# Designing a minibinder for a KOW domain protein

How do you grip the edge of a β-strand? Its backbone offers hydrogen bonds, but water can satisfy those too, and the side chains along this one mix greasy groups with charges of both signs. Our target is a KOW domain-containing protein from Lachnospiraceae, and our binder has 76 residues. Every structure, and every gain, loss or tie, is a computed estimate rather than a measurement.

Target: MDTLKIYQEYKFKKGGSEFHISEGEKLKVKTDKGIFEGVLTSVGAFGDDFHLDIGDESVKIHCDKVIDIIPV

Starting binder: DVEELLRAIAYEYGKYFLIEILDNPDSYEEEEDTYIIENEDYIAEVIEDPEKGMAIVTAYRKDKPDRWIRFYVEEQ

Predicted complex (target, then binder):
């Protein structure tokens, strides 16, 4: 059996905005708690949150808390 | 094979709701290279291109249709 190569994307809407982000993409995510800059590493099992690797830690961001996402 | 594909994704990405859909589907629709499998809570849509050895899997919760997770799959 051949091996599989798999890539993940995540799309969600918040307010009047639509966000479409890909695994491995570096992002600036603006929330009510501040701006987090990091690499998208995973999406939660039910698509409600995602994780950014911001260097020395990983930040879990719920999609409902997102104000804006800016590609770096 | 759709079942093998969805189990591989579930294992690699920790998306075990795909296994729940496979084990207890409410409906399974197949037309040509497009498969739609769902249970009470979730939908998984599989579009295969067997000539290119590729597939696109889109999965989402029925109560949150404005968000989805998508997987692009290639055989090596």

At the outset, the binder's fifth strand pairs with the target from Thr3 to Lys13. Mutations are always in the binder, and each trial is built on, and compared with, the best design so far.

## K15E + D66S + F71Y + E74Q

This set is predicted to be harmless, and we leave it behind. Position 15 loses its hydrogen bond to target Val43, and position 66 its backbone bond to target Lys13. Binder Tyr71 rests on target Ile6 and Gln8, as phenylalanine does.

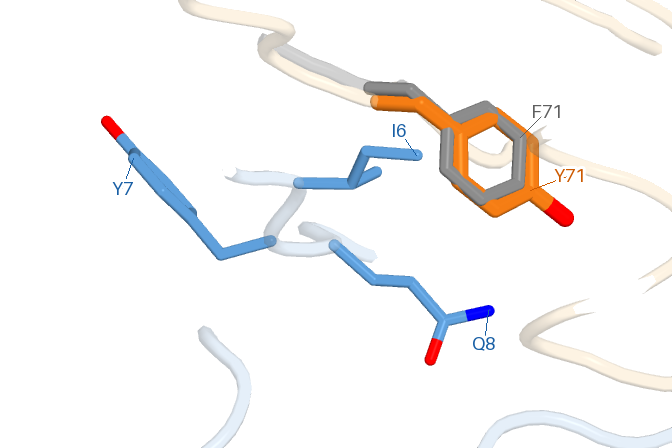
F71Y beside target Ile6, Tyr7 and Gln8, with the old side chain gray, the new one orange and the target's residues blue. Dashes in these pictures mark polar contacts in a single prediction; a bond that most other predictions lack is treated as absent in the text.

## E74Q

Alone, E74Q leaves the ranking essentially unchanged. Either residue bonds to target Lys5 through its backbone, which probably makes the charge dispensable.

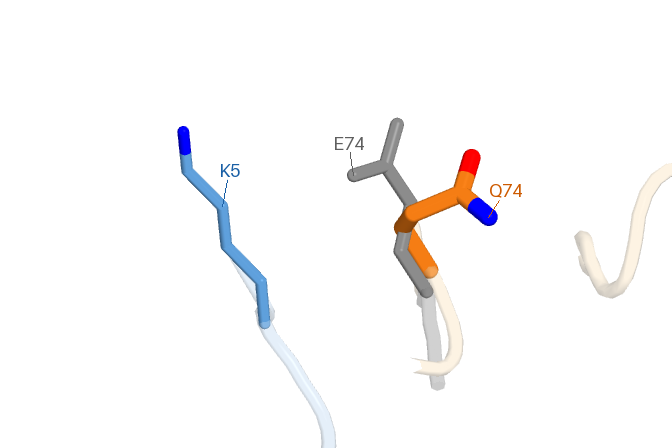
E74Q beside target Lys5.

## E4D + Y42L + R67Y

Here the design ranks lower, with no reliable binding pose. In the unmutated binder, Glu4 touches target Met1, Tyr42 lies against target Phe46, and Arg67 forms salt bridges with target Asp48 and Asp64. Losing those bridges is a plausible cause, but the mutations cannot be separated.

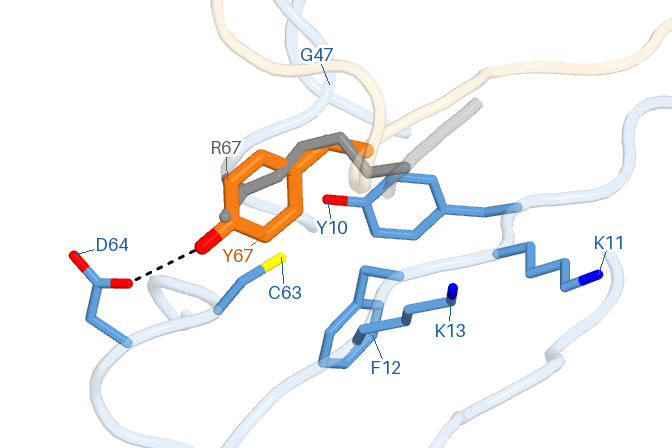
R67Y with target residues including Phe12, Cys63 and Asp64.

## Y72F

Y72F is predicted to be harmless. Removing the hydroxyl costs a hydrogen bond to target Glu9, while the backbone bond to target Tyr7 and packing against both remain. The hydroxyl seems to add little.

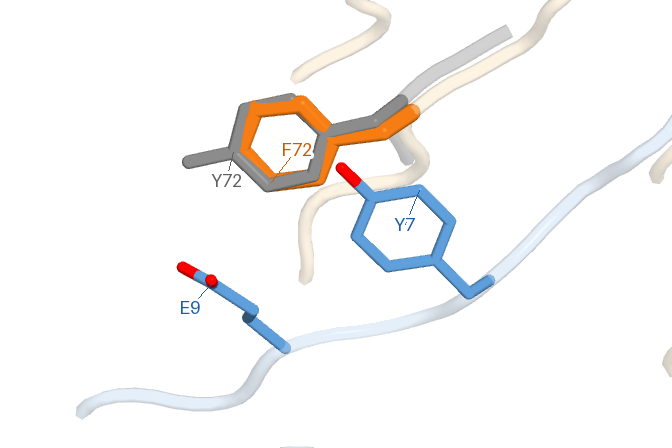
Y72F beside target Tyr7 and Glu9.

## Y72M

Methionine also ranks about level. It loses target Glu9 but keeps the backbone bond and packing with target Tyr7, so even the ring appears optional. We keep tyrosine.

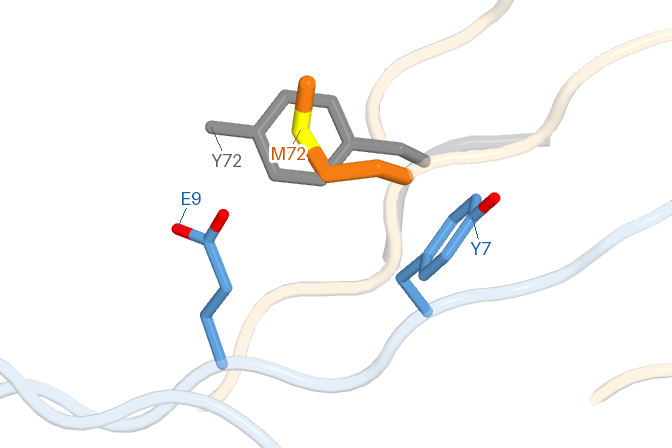
Y72M beside target Tyr7 and Glu9.

## K15N

K15N ranks higher and becomes the best design so far. This loop residue gives up its hydrogen bond to target Val43 and only grazes target Ala45. But its neighbor, binder Tyr16, gains a backbone bond to Ala45 and packs against it and target Phe46. Perhaps the shorter, neutral side chain lets the loop settle closer.

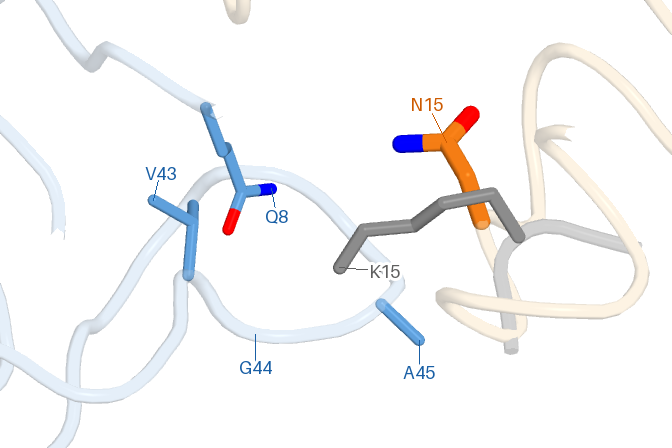
K15N near target Gln8, Val43, Gly44 and Ala45.

## A8E + Y16K + D66E

These mutations make no appreciable difference and are set aside. Binder Glu8 leans more fully on target Leu4, and Glu66 still meets target Lys13. Binder Lys16 preserves tyrosine's contacts with target Ala45 and Phe46, suggesting that they need no ring.

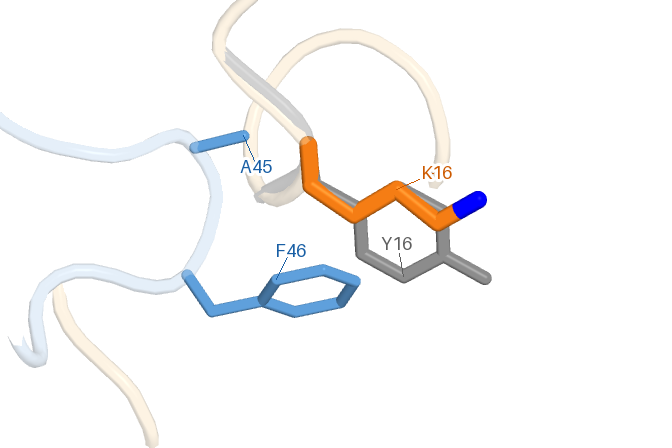
Y16K beside target Ala45 and Phe46.

## Y16V + I69V + F71D + Y72F

This combination ranks far lower, and the model cannot place the binder with confidence. Before mutation, binder Ile69 covers target Gln8, Tyr10, Val43 and Gly47, while Phe71 covers target Ile6 and Gln8. Shrinking one and charging the other could spoil that packing, since burying a carboxylate is costly. Y16V may contribute too, whereas Y72F alone is tolerated in the starting design.

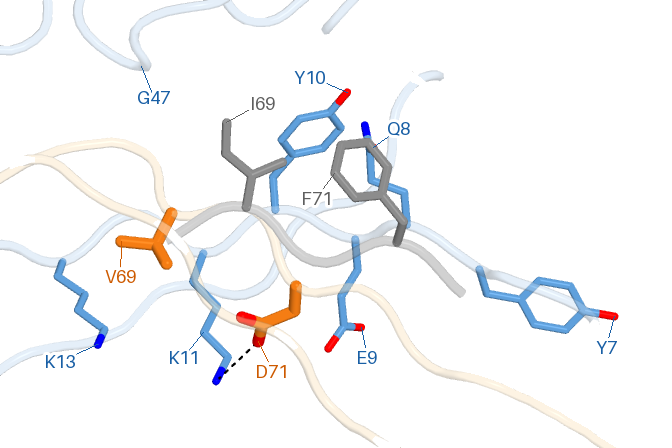
I69V and F71D along target Tyr7 to Lys11, with Lys13 and Gly47.

## Y13W + D66I + V73F

The prediction is strongly harmful, with no dependable pose. Binder Tyr13, in the first helix, normally hydrogen-bonds to target Glu23 and the Ile6 backbone. Binder Val73 sits against target Leu4 and Ile6, and Asp66 against target Lys13. Larger rings may crowd the region around Ile6, though no single mutation can be blamed.

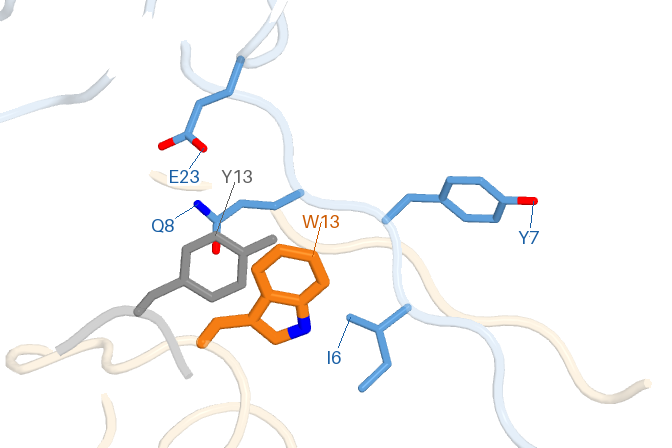
Y13W near target Ile6, Tyr7, Gln8 and Glu23.

## F17S + F71L + Q76K

The design ranks lower. Binder Ser17 and Leu71 keep their partners, target Phe46 and target Ile6 and Gln8 respectively, but offer less surface. Binder Lys76 brings a positive charge close to target Lys5. Repulsion and thinner packing may both matter, and binder Tyr13 and Tyr16 lose their earlier hydrogen bonds.

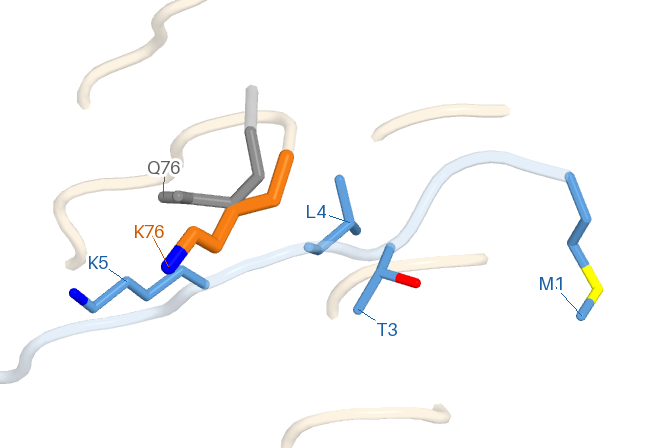
Q76K near target Met1, Thr3, Leu4 and Lys5.

## K64F + D66F + Q76V

These three are predicted to be harmful. Binder Phe66 and Val76 retain their positions' contacts, but Phe64 finds no lasting partner. Target Asp48 loses its salt bridges to binder positions 61, 64 and 67, which is a likely explanation.

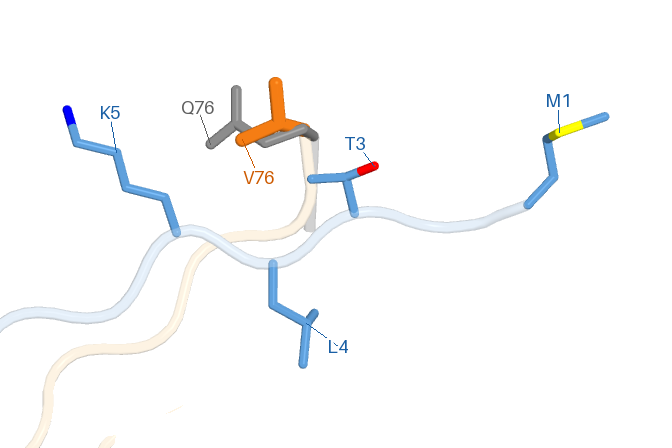
Q76V near target Met1, Thr3, Leu4 and Lys5.

## Y13N

Y13N ranks about the same, so tyrosine stays. Asparagine trades the hydrogen bonds to target Ile6 and Glu23, and the ring's packing, for a bond to target Gln8. Binder Glu12 now packs on Ile6, possibly compensating. Tyrosine's contacts appear replaceable.

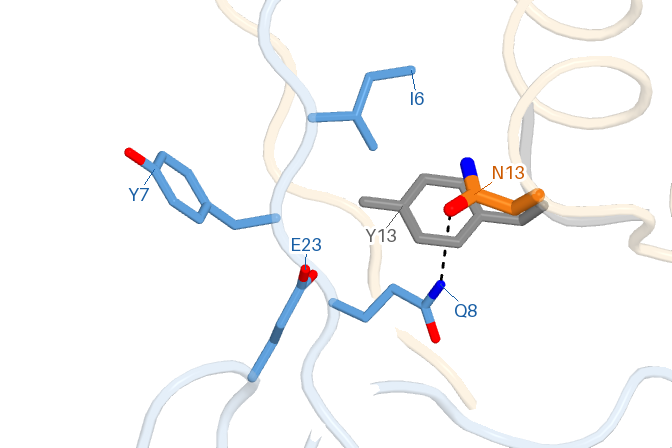
Y13N near target Ile6, Tyr7, Gln8 and Glu23.

## F17Y

The predicted effect is neutral, and we keep phenylalanine. Binder Tyr17, in the second helix, still meets target Phe46 and adds target Ala45, but binder Tyr16 stops packing on Ala45. It looks like an even exchange.

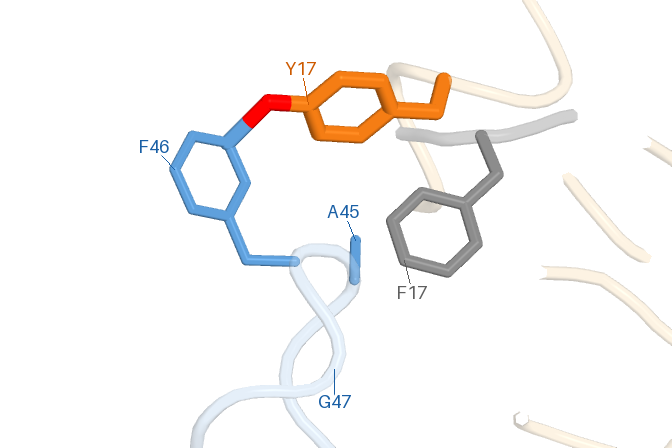
F17Y beside target Ala45, Phe46 and Gly47.

## R70I

R70I is predicted to be helpful, and we carry it forward. Isoleucine keeps the backbone bond to target Glu9 and adds packing against Glu9 and target Lys11, while binder Asp66 regains its backbone bond to target Lys13. Charged side chains have hydrocarbon stems that isoleucine can lie against. Its β-branching also suits a strand, and both effects may help.

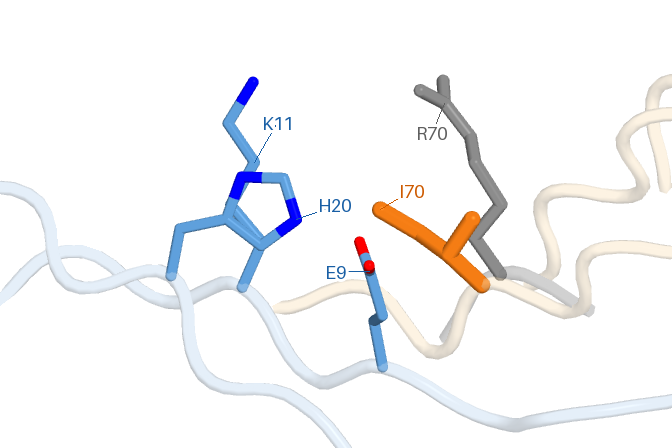
R70I near target Glu9, Lys11 and His20.

## E12Q + Y42W + W68Q + E74Q

Together these rank higher, giving a new best design so far. Binder Gln12 packs on target Ile6 and hydrogen-bonds to its backbone, and Trp42 reaches target Phe46, which tyrosine had stopped touching steadily. Binder Gln68 keeps its backbone bond to target Lys11 but gives up target Phe12 and Lys13, and Gln74 pairs as before. The new contacts may outweigh the losses, which include binder Tyr16's bond to target Ala45, but no mutation earns individual credit.

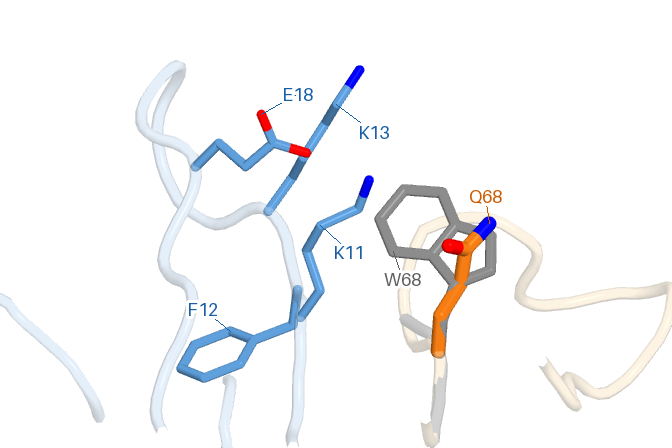
W68Q near target Lys11, Phe12, Lys13 and Glu18.

## E4R + L5I + I69L

This set ranks higher and is kept. Binder Arg4 lies against target Asp2 and Leu4, where glutamate had no steady contact, and Ile5 brushes Leu4. Binder Leu69 covers target Val43 and Gly47, as isoleucine does. A positive charge near Asp2 and more cover for Leu4 could explain the gain, though neither is tested alone.

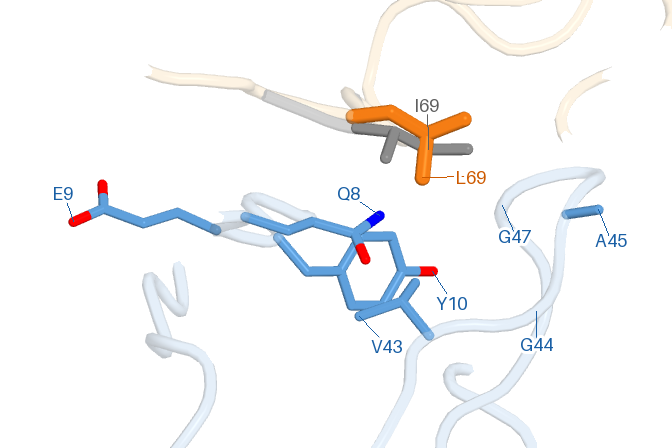
I69L near target residues including Tyr10, Val43 and Gly47.

## R4Y + R67F + Q68T + Q74W

The design ranks far lower, although it adds packing. Binder Phe67 touches target Tyr10, Phe12, Gly47 and Cys63, but forfeits arginine's salt bridges to target Asp48 and Asp64. Binder Arg61 also loses Asp48, though Lys64 picks it up. Meanwhile binder Tyr4 bonds to the target Asp2 backbone, Thr68 keeps its contacts, and Trp74 reaches target Tyr7. The lost charge pairing is our leading suspect, but it is not isolated.

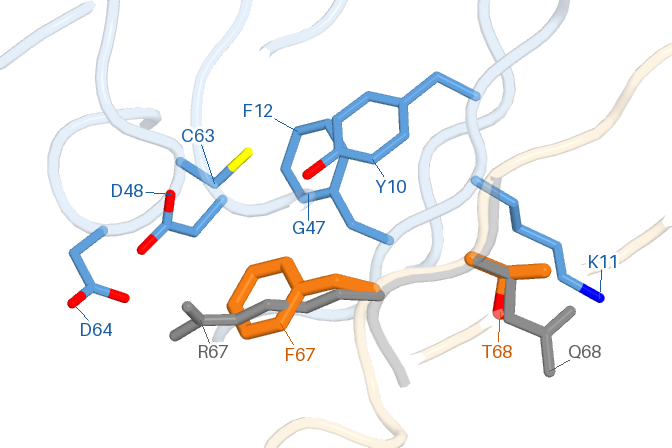
R67F and Q68T near target residues including Lys11, Phe12, Asp48 and Asp64.

## What this target wants

The best design overall carries E4R + L5I + E12Q + K15N + Y42W + W68Q + I69L + R70I + E74Q. It ranks far higher than the start, with a confidently predicted interface.

Final binder: DVERILRAIAYQYGNYFLIEILDNPDSYEEEEDTYIIENEDWIAEVIEDPEKGMAIVTAYRKDKPDRQLIFYVQEQ

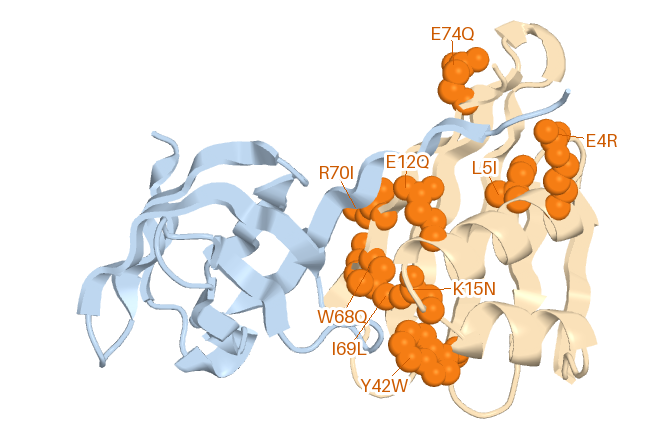
The final complex, with the target pale blue, the binder pale orange and side chains that differ from the start as orange spheres.

The predictions favor a continuous strand pairing, from binder positions 66, 68, 70, 72, 74 and 76 to target Lys13, Lys11, Glu9, Tyr7, Lys5 and Thr3. Side chains at 72 and 74 tolerate change, while 70 prefers isoleucine to arginine. Between them, hydrophobic Leu69, Phe71 and Val73 of the binder cover target Val43, Ile6 and Leu4.

Around that strand, the predictions favor asparagine at binder position 15 and arginines at 61 and 67 facing the target's aspartates. Binder Arg4 near target Asp2, Gln12 on target Ile6 and Trp42 on target Phe46 are supported only as parts of combinations.

The cautions also come from combined mutations. The predictions argue against stripping positive partners from target Asp48 and Asp64, putting a charge at binder position 71, crowding positions 13 and 73, or placing lysine beside target Lys5.